# Interface mutations in an antibody Fv designed against Ricinus communis agglutinin

The target was a ricin B-type lectin domain from the agglutinin of the castor bean, Ricinus communis. Its site consisted mainly of loops and strands, and included both an aliphatic patch and a polar region rich in basic residues and histidines.

Target sequence: TQPFVTTIVGLYGMCLQANSGKVWLEDCTSEKAEQQWALYADGSIRPQQNRDNCLTTDANIKGTVVKILSCGPASSGQRWMFKNDGTILNLYNGLVLDVRRSDPSLKQIIVHPFHGNLNQIWLPL

Starting Fv: VH: QVQLQQSGPRLVRPSQTLSLTCAISGDSSNPKYYAWSWIRQSPSRGLEWLGRTILLYTPTNDYAVSVKSRITVNPDTSRNQFTLQLNSVTPEDTALYYCARVDILYRGVGLEYWGQGTLVTVSS VL: QSALTQPASVSGSPGQSITISCTGTSSDDDDYNFVSWYQQHPDKAPKVLLYDVSRRPSGVSSRFSGSKSGNTASLTISGLQAEDQADYHCSSGGSNGQQVFGGGTKLTVL

Predicted starting complex, target first:
């Protein structure tokens, strides 16, 4: 199945970026490869630059920093759902993708219980 | 300049439906990713958040628990309008009603734009 | 969601600094920044002063500052001026998509 390749825009209009296994928000740059993501039908979100790796929460605890790890089975915290309210829900633990403390300078994207503030709103563009 | 203009009846009888409309003018922004809120204000309860609609690809609503069973918010993007409906009103719903807007993605944190307010009285 | 508690009134003289508290906000490290403050003059709609605890929108005076410790957020107004006489409201994000306002504080400039 062919994935949908997109940028993922979040808080303050910044773009989700992957480098060296880490994920954070960065100022959007046109055609920047590190800011392109392949969205697979199985719910995995993969860096376009390395489609064998998956956006991962490897603990079932709020505040866990999300990272990029080799893709594995569904139980490995690598299946996500883009919801109509703008959240990105982890199907394993029920937490949503969240910009820690609403502060992109911390360079930490976490999973957190839903609360509906803008640091939990994401848009594939 | 962006302005929110409110309209609707100012007197509503108990048990009827209160219906208020919020229309935007002066908006030339593109793209338009907004959250809309309804807030009311009374002397006894101060400011009270009623609900929020997030407009991304499809509208998504969150309603205050206190009114969840009676409230509906309907966006009309073709007319740049937002309608609040509150069913089965009582005199306790008498308040000054505001709509407010925030830009979700680029700079809109907090409720940046507010309508002028509509005082709605619920009485026989 | 629990109501936010603000003092009913506060007063100060021109040139002084005053602080208005808002208690009942989240103490969660990751929820820390979801507090906003609004100024409301008589017969006017509220106007945002601060968001995310301490961030000021363009056009808001640097005399307005915010902070948060534990479950209490604070708005500080330095160099108090006559036009600062108004009602001040805090708000916070709650759980499950809820938002909540404090009861409001009337500031009197003496």
């Amino acid at each position: 199945t062919q994935p949908f390749v997109t940028t993922i825009v979040g808080l303050y209009g910044m773009c989700l970026q992957a480098n060296s296994g880490k994920v954070w928000l960065e100022d959007c740059t046109s055609e920047k490869a590190e800011q392109q993501w392949a969205l697979y039908a199985d719910g995995s979100i993969r860096p376009q630059q390395n489609r064998d790796n998956c956006l991962t929460t490897d603990a079932n605890i709020k505040g866990t920093v999300v990272k990029i790890l080799s893709c594995g089975p569904a139980s490995s915290g690598q299946r996500w759902m883009f919801k109509n309210d703008g959240t990105i829900l982890n199907l394993y633990n029920g937490l949503v993708l969240d910009v820690r403390r609403s502060d992109p300078s911390l360079k930490q994207i976490i999973v957190h219980p839903f609360h509906g503030n803008l640091n939990q709103i994401w848009l594939p563009l | 300049q962006v302005q929110l203009q409110q309209s609707g009846p100012r007197l509503v009888r108990p048990s009827q439906t209160l219906s208020l409309t919020c229309a935007i003018s002066g908006d030339s922004s593109n793209p338009k990713y907004y959250a809309w809120s309804w807030i009311r204000q009374s002397p006894s309860r101060g400011l009270e958040w009623l609900g929020r609609t997030i407009l991304l690809y499809t509208p998504t609503n969150d309603y205050a628990v206190s009114v969840k069973s009676r409230i509906t918010v309907n966006p009309d993007t073709s007319r740049n309008q937002f309608t609040l409906q509150l069913n089965s009103v009582t005199p306790e719903d008498t308040a000054l009603y505001y709509c407010a807007r925030v830009d979700i993605l680029y700079r809109g944190v907090g409720l940046e734009y507010w309508g002028q307010g509509t005082l709605v009285t619920v009485s026989s | 969601q629990s109501a936010l508690t603000q003092p009913a009134s506060v007063s100060g003289s021109p040139g002084q600094s005053i602080t208005i508290s808002c208690t009942g906000t989240s103490s969660d490290d990751d929820d820390y920044n979801f507090v906003s403050w609004y100024q409301q003059h008589p017969d006017k709609a509220p106007k945002v002063l601060l968001y995310d605890v301490s961030r000021r929108p363009s056009g808001v005076s640097s005399r307005f500052s915010g902070s948060k410790s534990g479950n209490t957020a604070s708005l500080t107004i330095s160099g108090l001026q006559a036009e600062d006489q108004a009602d001040y409201h805090c708000s916070s994000g709650g759980s499950n998509g809820q938002q909540v306002f404090g009861g409001g504080t009337k500031l009197t400039v003496l």

Residues are numbered sequentially along each chain. Binder residues are marked HC (heavy chain) or LC (light chain), and unmarked residues belong to the target. All structures and effects on binding were computed rather than measured.

In the starting model, HC Y33, L56, Y57 and L105 gathered around target L123, while HC I104 lay against L118 and I121. An acidic stretch of CDR-L1, LC D28 to D31, faced target K62, R100, R101, H112 and H115. Each round mutated the best design so far, termed the baseline, and was compared with it.

1. HC Y33R/L105F with LC G97N was predicted to weaken binding greatly. The original residues had covered L123 and V9 and made backbone hydrogen bonds with Y12, G13 and H115. The mutant could not be placed reliably on the target, so its contacts were unknown. A charge beside L123 may have been costly, but no mutation was isolated.

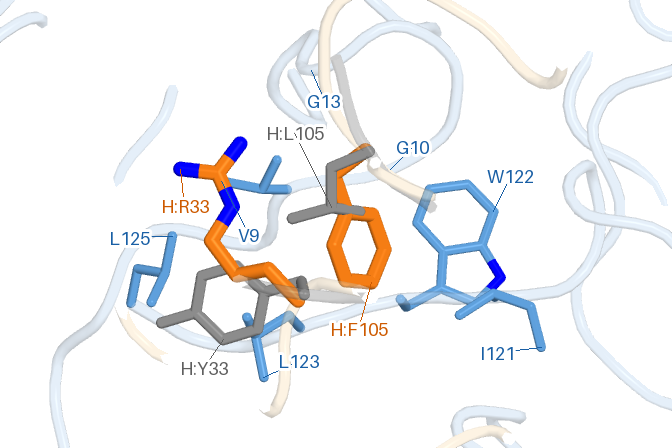
HC L105F and Y33R near target V9, I121 and L123, with old side chains in gray, new ones in orange and target residues in blue. Each close-up shows one of several predicted models, with close polar atoms joined by dashes; the text counts only contacts that most of the models share.

2. With LC F34S, predicted affinity was higher, and the mutation was carried forward. The phenylalanine had rested against H115, N117 and N119, whereas serine only grazed N117. Elsewhere, HC L105 gained contact with G10. A small adjustment of the interface may have helped, since the local loss of packing did not explain the gain.

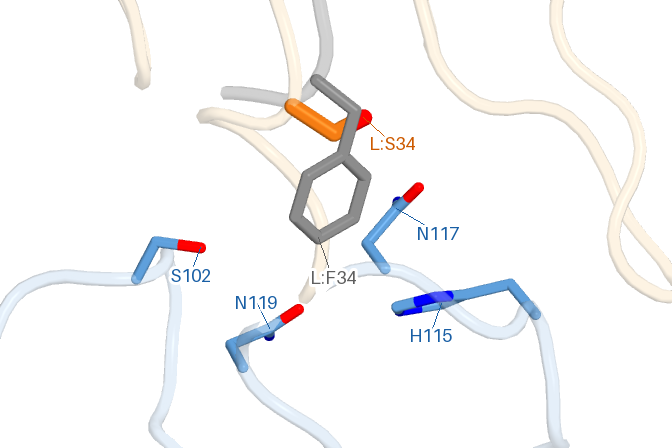
LC F34S beside target S102, H115, N117 and N119.

3. HC Y33V/T60S with LC D28Q reduced predicted binding. HC V33 still reached L123 but not L125, and HC S60 kept D85 while adding N84. LC Q28 lost the aspartate's salt bridge to K62 and hydrogen bond to H112, although LC D29 took over the bridge. Thinner packing on the aliphatic patch, where HC Y57 and I104 also lost contacts, was one possible cause.

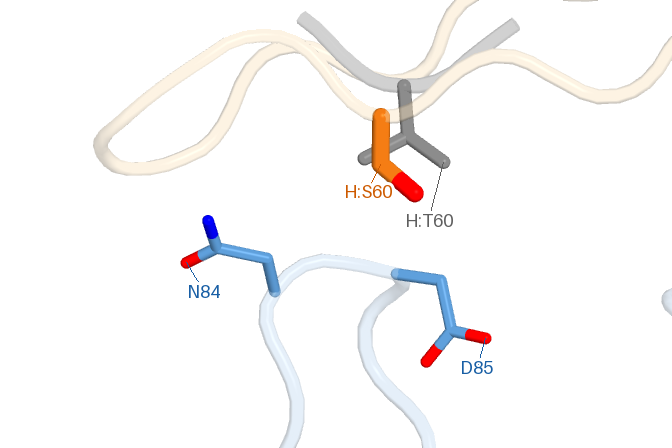
HC T60S beside target N84 and D85.

4. The modelled interaction got weaker with HC V102Y. Tyrosine packed against L118, which valine had scarcely reached, but HC L105 left G10, and LC D28 and D29 lost hydrogen bonds to H112 and R101. Although other contacts formed, the larger ring may have disturbed the overall fit.

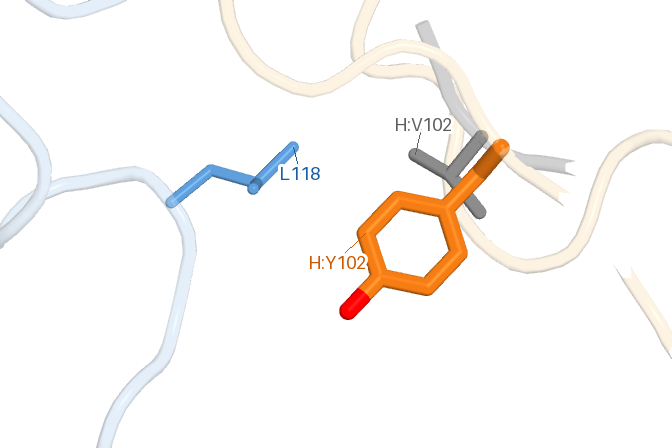
HC V102Y beside target L118.

5. LC D29M left predicted binding essentially unchanged and was not kept. Aspartate had held R101 through a salt bridge and a backbone hydrogen bond, while methionine found no lasting partner. A new backbone hydrogen bond from LC D30 to R101 may have compensated.

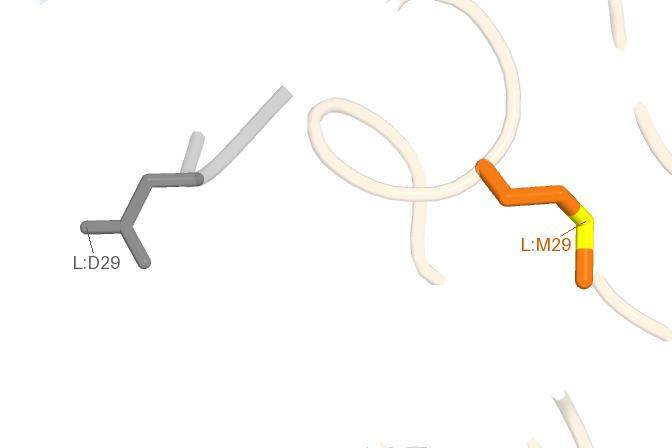
LC D29M, with the old binder superimposed on the new pose and no target residue near enough to draw.

6. Predicted affinity was about the same after LC D28S, and the baseline stood. Serine exchanged the salt bridge to K62 and the hydrogen bond to H112 for a hydrogen bond to K62. Meanwhile, LC D31 bonded to H112 and LC D30 paired with R101, suggesting that neighbouring aspartates could cover for one another.

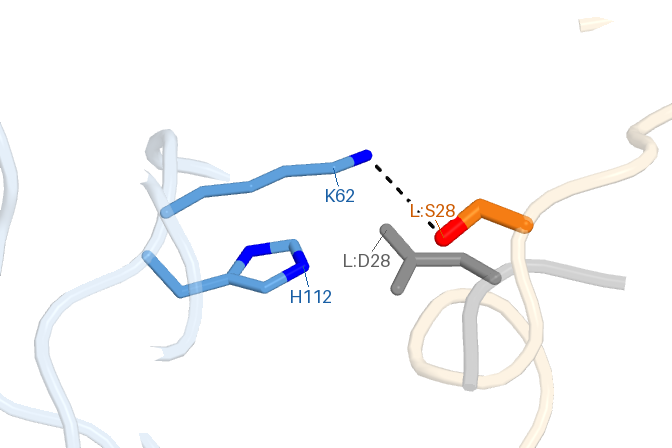
LC D28S beside target K62 and H112.

7. The variant carrying HC Y33L and LC D52Y/Q99N was expected to be a much weaker binder. In the baseline, HC Y33 covered L123 and L125, LC D52 hydrogen-bonded to Y12 and touched S102, and LC Q99 brushed N117. No dependable binding arrangement emerged for the mutant, so the loss could not be traced to particular contacts.

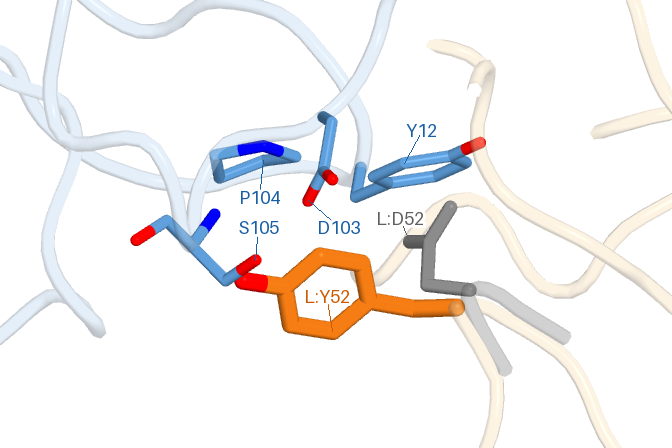
LC D52Y near target Y12, D103, P104 and S105, with the old binder overlaid on the new pose.

8. HC K32R/A35M with LC S34F was predicted to strengthen binding slightly, and this design became the baseline. HC R32, like the lysine, made no stable target contact, and HC M35 just reached L118. The restored LC F34 again lay against H115, N117 and N119. Because serine had been preferred in round 2, the HC mutations may have offset the reversion or altered its effect, but they were not tested separately.

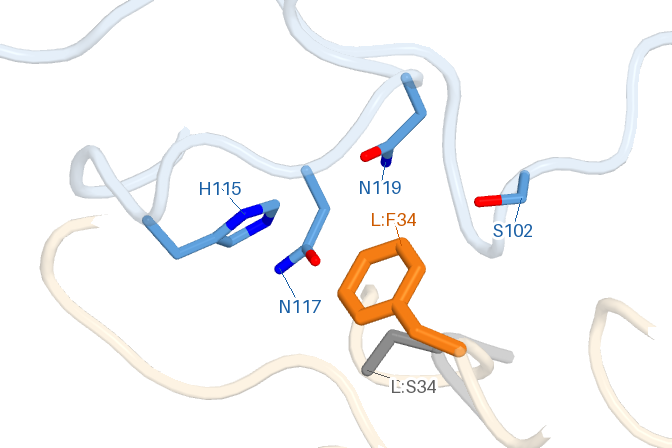
LC S34F beside target S102, H115, N117 and N119.

9. LC D52Y on its own lowered predicted affinity. Tyrosine packed against L11, Y12 and S102 but gave up the aspartate's hydrogen bond to Y12, and LC F34 lost contact with H115 and N119. A compact polar partner apparently suited Y12 better than a bulky ring did.

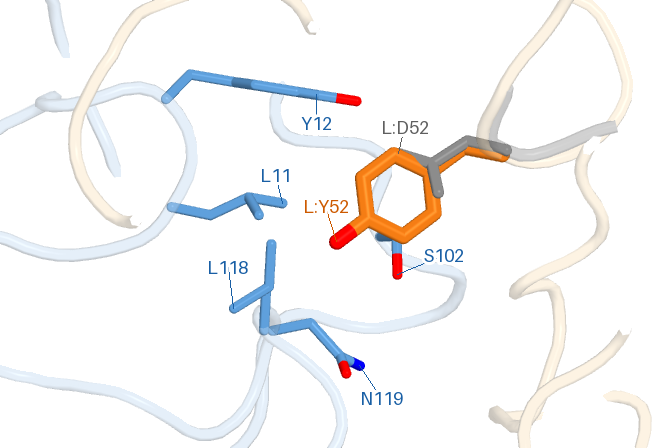
LC D52Y among target L11, Y12, S102, L118 and N119.

10. HC T58S/Y106G/R107L made no appreciable difference to predicted binding and was set aside. HC S58 skimmed N84 as threonine had, and HC G106 and L107 made only glancing contact around Y12. The tyrosine and arginine they replaced had hardly engaged the target, which probably made them easy to exchange.

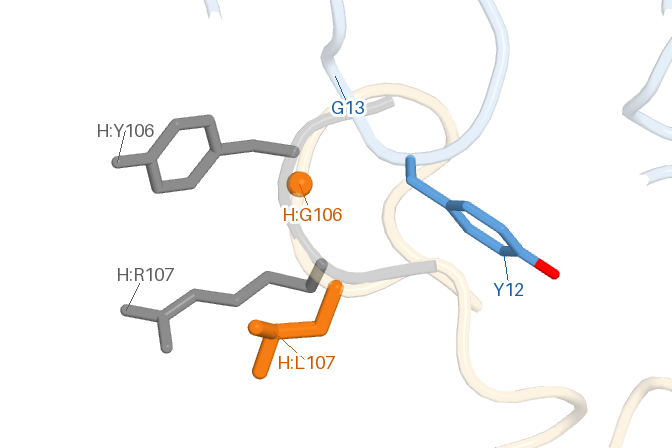
HC R107L and Y106G beside target Y12 and G13.

11. With HC M35Y/L56K and LC G94Q, the modelled interaction got far weaker. Previously, HC M35 had lain at the edge of L118, HC L56 had packed against L123, and LC G94 had bonded to N117 through its backbone. The mutant's position was too uncertain to assign contacts. Added bulk and a charge beside L123 were both plausible liabilities.

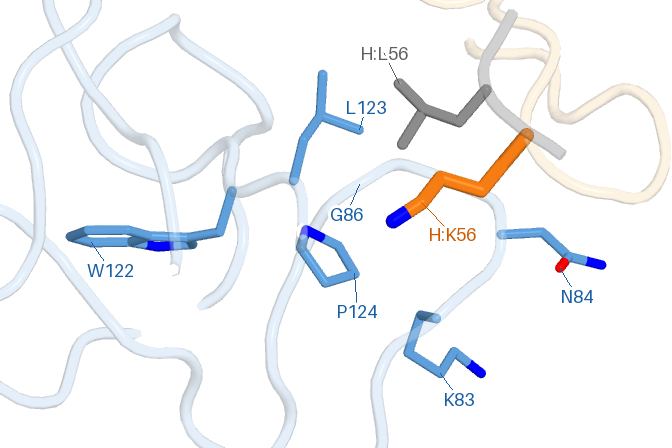
HC L56K near target N84, W122, L123 and P124, with the old binder superimposed on the new pose.

12. LC Y32L was predicted to weaken binding. Tyrosine had lain against H112 and H115, whereas leucine made no persistent contact. The surrounding loop changed partners, with LC D30 moving its salt bridge from R100 to R101 and LC D28 losing its bond to H112. A flat ring may have fitted the histidines better and helped to position the loop.

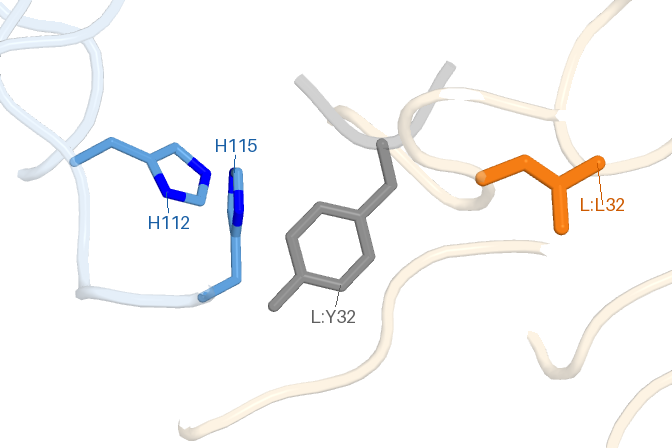
LC Y32L beside target H112 and H115.

13. Predicted binding was reduced by HC Y57G/L105V with LC Q99L. HC G57 lost the tyrosine's packing on L123 and its hydrogen bond to the P124 backbone. HC V105 kept the backbone bond with G13 but no longer reached V9 or L123, and LC L99 lost the glutamine's bond to N117. Any of these losses could have contributed.

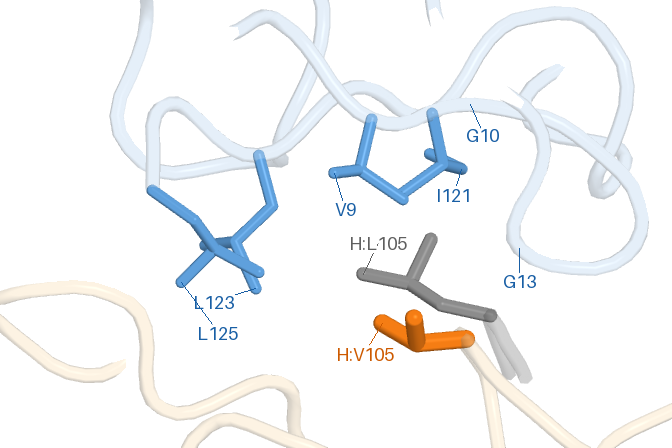
HC L105V near target V9, G13, I121 and L123.

14. For HC L105S with LC D31L/G97Y, predicted affinity was much lower. HC S105 gave up close packing on V9 and L123 and the backbone bond with G13. LC L31 removed a like-charge approach to D98, but also the contact with H112 and hydrogen bonds to H115 and N119. LC Y97 kept its backbone bond with H115 and added contacts with D85, F114 and G116, yet these did not rescue the combination.

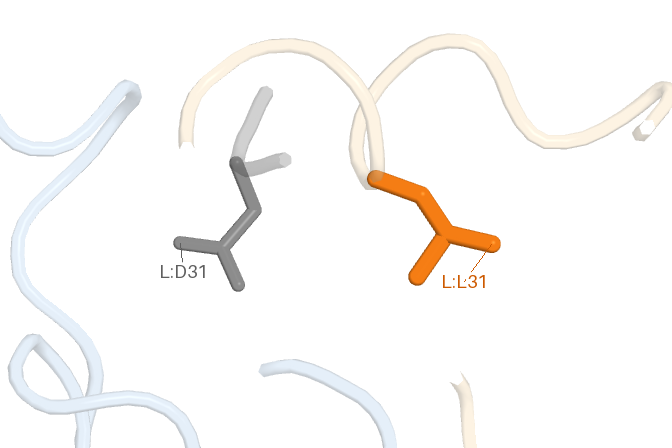
LC D31L, with the old binder overlaid on the new pose and no target residue close enough to show.

15. HC L105V with LC G93R/N96S gave what was expected to be a weaker binder. Here HC V105 retained the leucine's contacts with V9, L123 and G13. LC R93 engaged G116 and N117 more fully than glycine had, while LC S96 lost light contact with F114 and H115. The Fv shifted on the target and LC D28 lost its bonds to K62 and H112, perhaps as the interface made room for arginine.

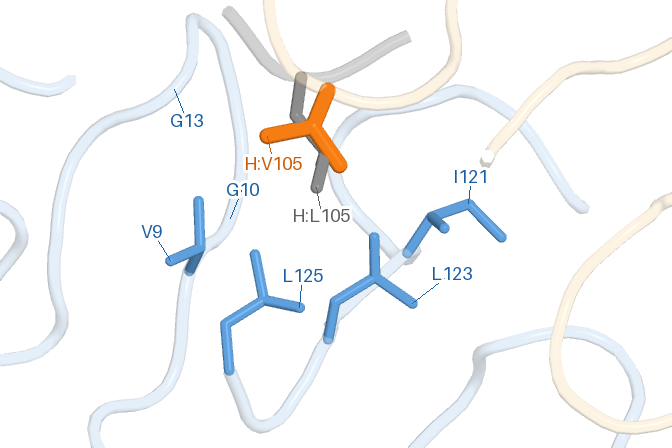
HC L105V with target V9, G10, G13 and L123.

16. Predicted binding was slightly improved by HC Y57R/T58S/I104L, and all three mutations entered the baseline. HC R57 only brushed P124, giving up the tyrosine's hydrogen bond there and its packing on L123. HC S58 stayed at the margin of N84, and HC L104 kept L118 but lost I121. These sparser contacts did not account for the improvement.

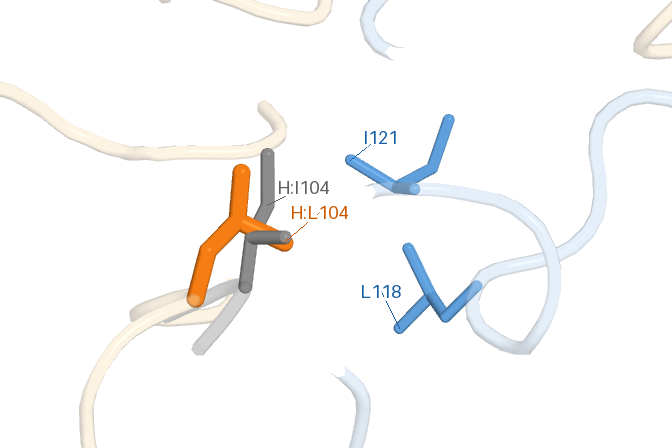
HC I104L beside target L118 and I121.

17. After HC V109N, the modelled interaction was about as strong as before, so the baseline was retained. Valine had made no regular contact, whereas asparagine packed against L118 and hydrogen-bonded to its backbone. The cost of removing water from the amide, or the loss of LC Y51 packing on Y12, may have cancelled the benefit.

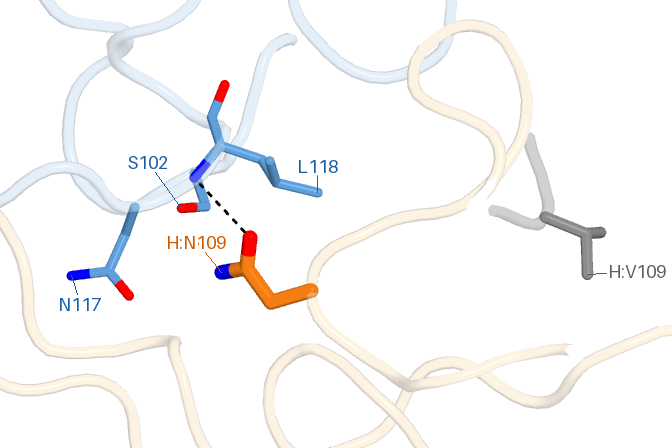
HC V109N near target S102, N117 and L118, with the old binder superimposed on the new pose.

18. HC V102T/Y106G/V109N left predicted affinity roughly level and was not adopted. HC T102 and G106 remained peripheral, near L118 and Y12 respectively, and HC N109 again bonded to the L118 backbone. Losses elsewhere, between LC D28 and H112 and between LC N33 and R101, may have balanced the added contacts.

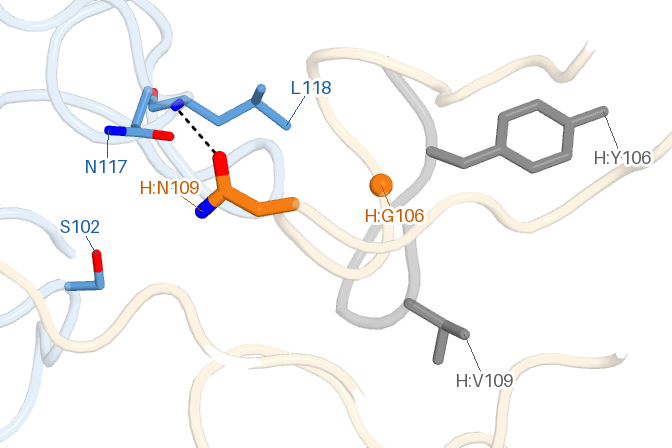
HC V109N and Y106G with target S102, N117 and L118, the old binder overlaid on the new pose.

19. With HC S29G/L105F/V109N, predicted binding was effectively unchanged, and the baseline stayed. HC G29, like serine, had no stable target contact, and HC N109 bonded to L118 as before. Where leucine had touched L123 and L125, HC F105 spread across V9, G10, I121, W122 and L123 and made backbone bonds with Y12 and G13. The patch therefore seemed able to accept phenylalanine in this setting, although the broader contact brought no net gain.

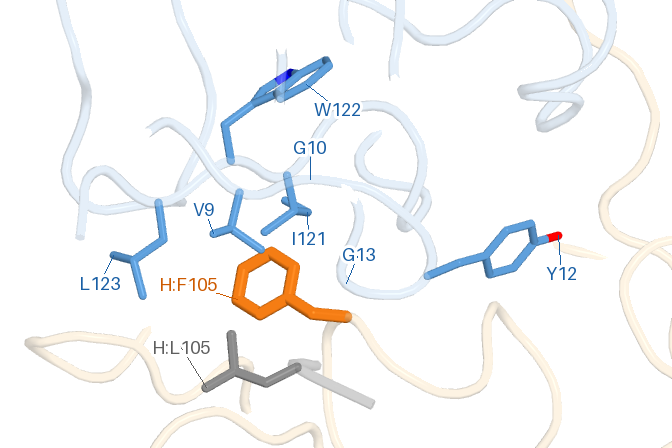
HC L105F among target V9, G10, Y12, G13, I121, W122 and L123.

The best design overall came from round 16, and its predicted affinity was far higher than that of the starting Fv, with a confidently modelled interface. It carried HC K32R/A35M/Y57R/T58S/I104L, while the LC had returned to its original sequence.

Final Fv: VH: QVQLQQSGPRLVRPSQTLSLTCAISGDSSNPRYYMWSWIRQSPSRGLEWLGRTILLRSPTNDYAVSVKSRITVNPDTSRNQFTLQLNSVTPEDTALYYCARVDLLYRGVGLEYWGQGTLVTVSS VL: QSALTQPASVSGSPGQSITISCTGTSSDDDDYNFVSWYQQHPDKAPKVLLYDVSRRPSGVSSRFSGSKSGNTASLTISGLQAEDQADYHCSSGGSNGQQVFGGGTKLTVL

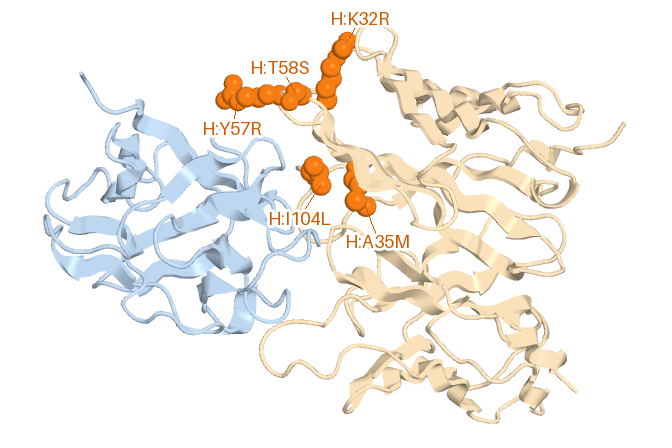
The whole final complex, with the target in pale blue, the binder in pale orange and side chains that differ from the start as orange spheres.

Taken together, the predictions favored a binder that met the aliphatic patch with sizeable hydrophobic side chains. In the final model, HC Y33, L56 and L105 covered L123, HC I54 met I121, and HC L104 met L118. Every variant that replaced HC Y33 or L56, or shortened HC L105, had lower predicted affinity, although each carried other mutations too. Tyrosine was dispensable at HC 57, and HC 58, 106, 107 and 109 tolerated the substitutions tried.

Opposite the basic region, the favored designs kept an acidic, hydrogen-bonding CDR-L1, with LC D30 paired to R100 and LC D31 bonded to H115 and N119. The charge at either LC 28 or LC 29 could be spared individually. Single mutations supported tyrosine over leucine at LC 32, aspartate over tyrosine at LC 52 facing Y12, and a small side chain at HC 102, while both serine and phenylalanine at LC 34 appeared in improved designs.

The predictions also argued for caution in enlarging LC G93, G94 or G97, in a loop whose backbone bonded to H115 and N117, since every combination that did so fared worse. Adding bulk merely to gain contacts was not favored, as local gains often came with losses elsewhere in the interface.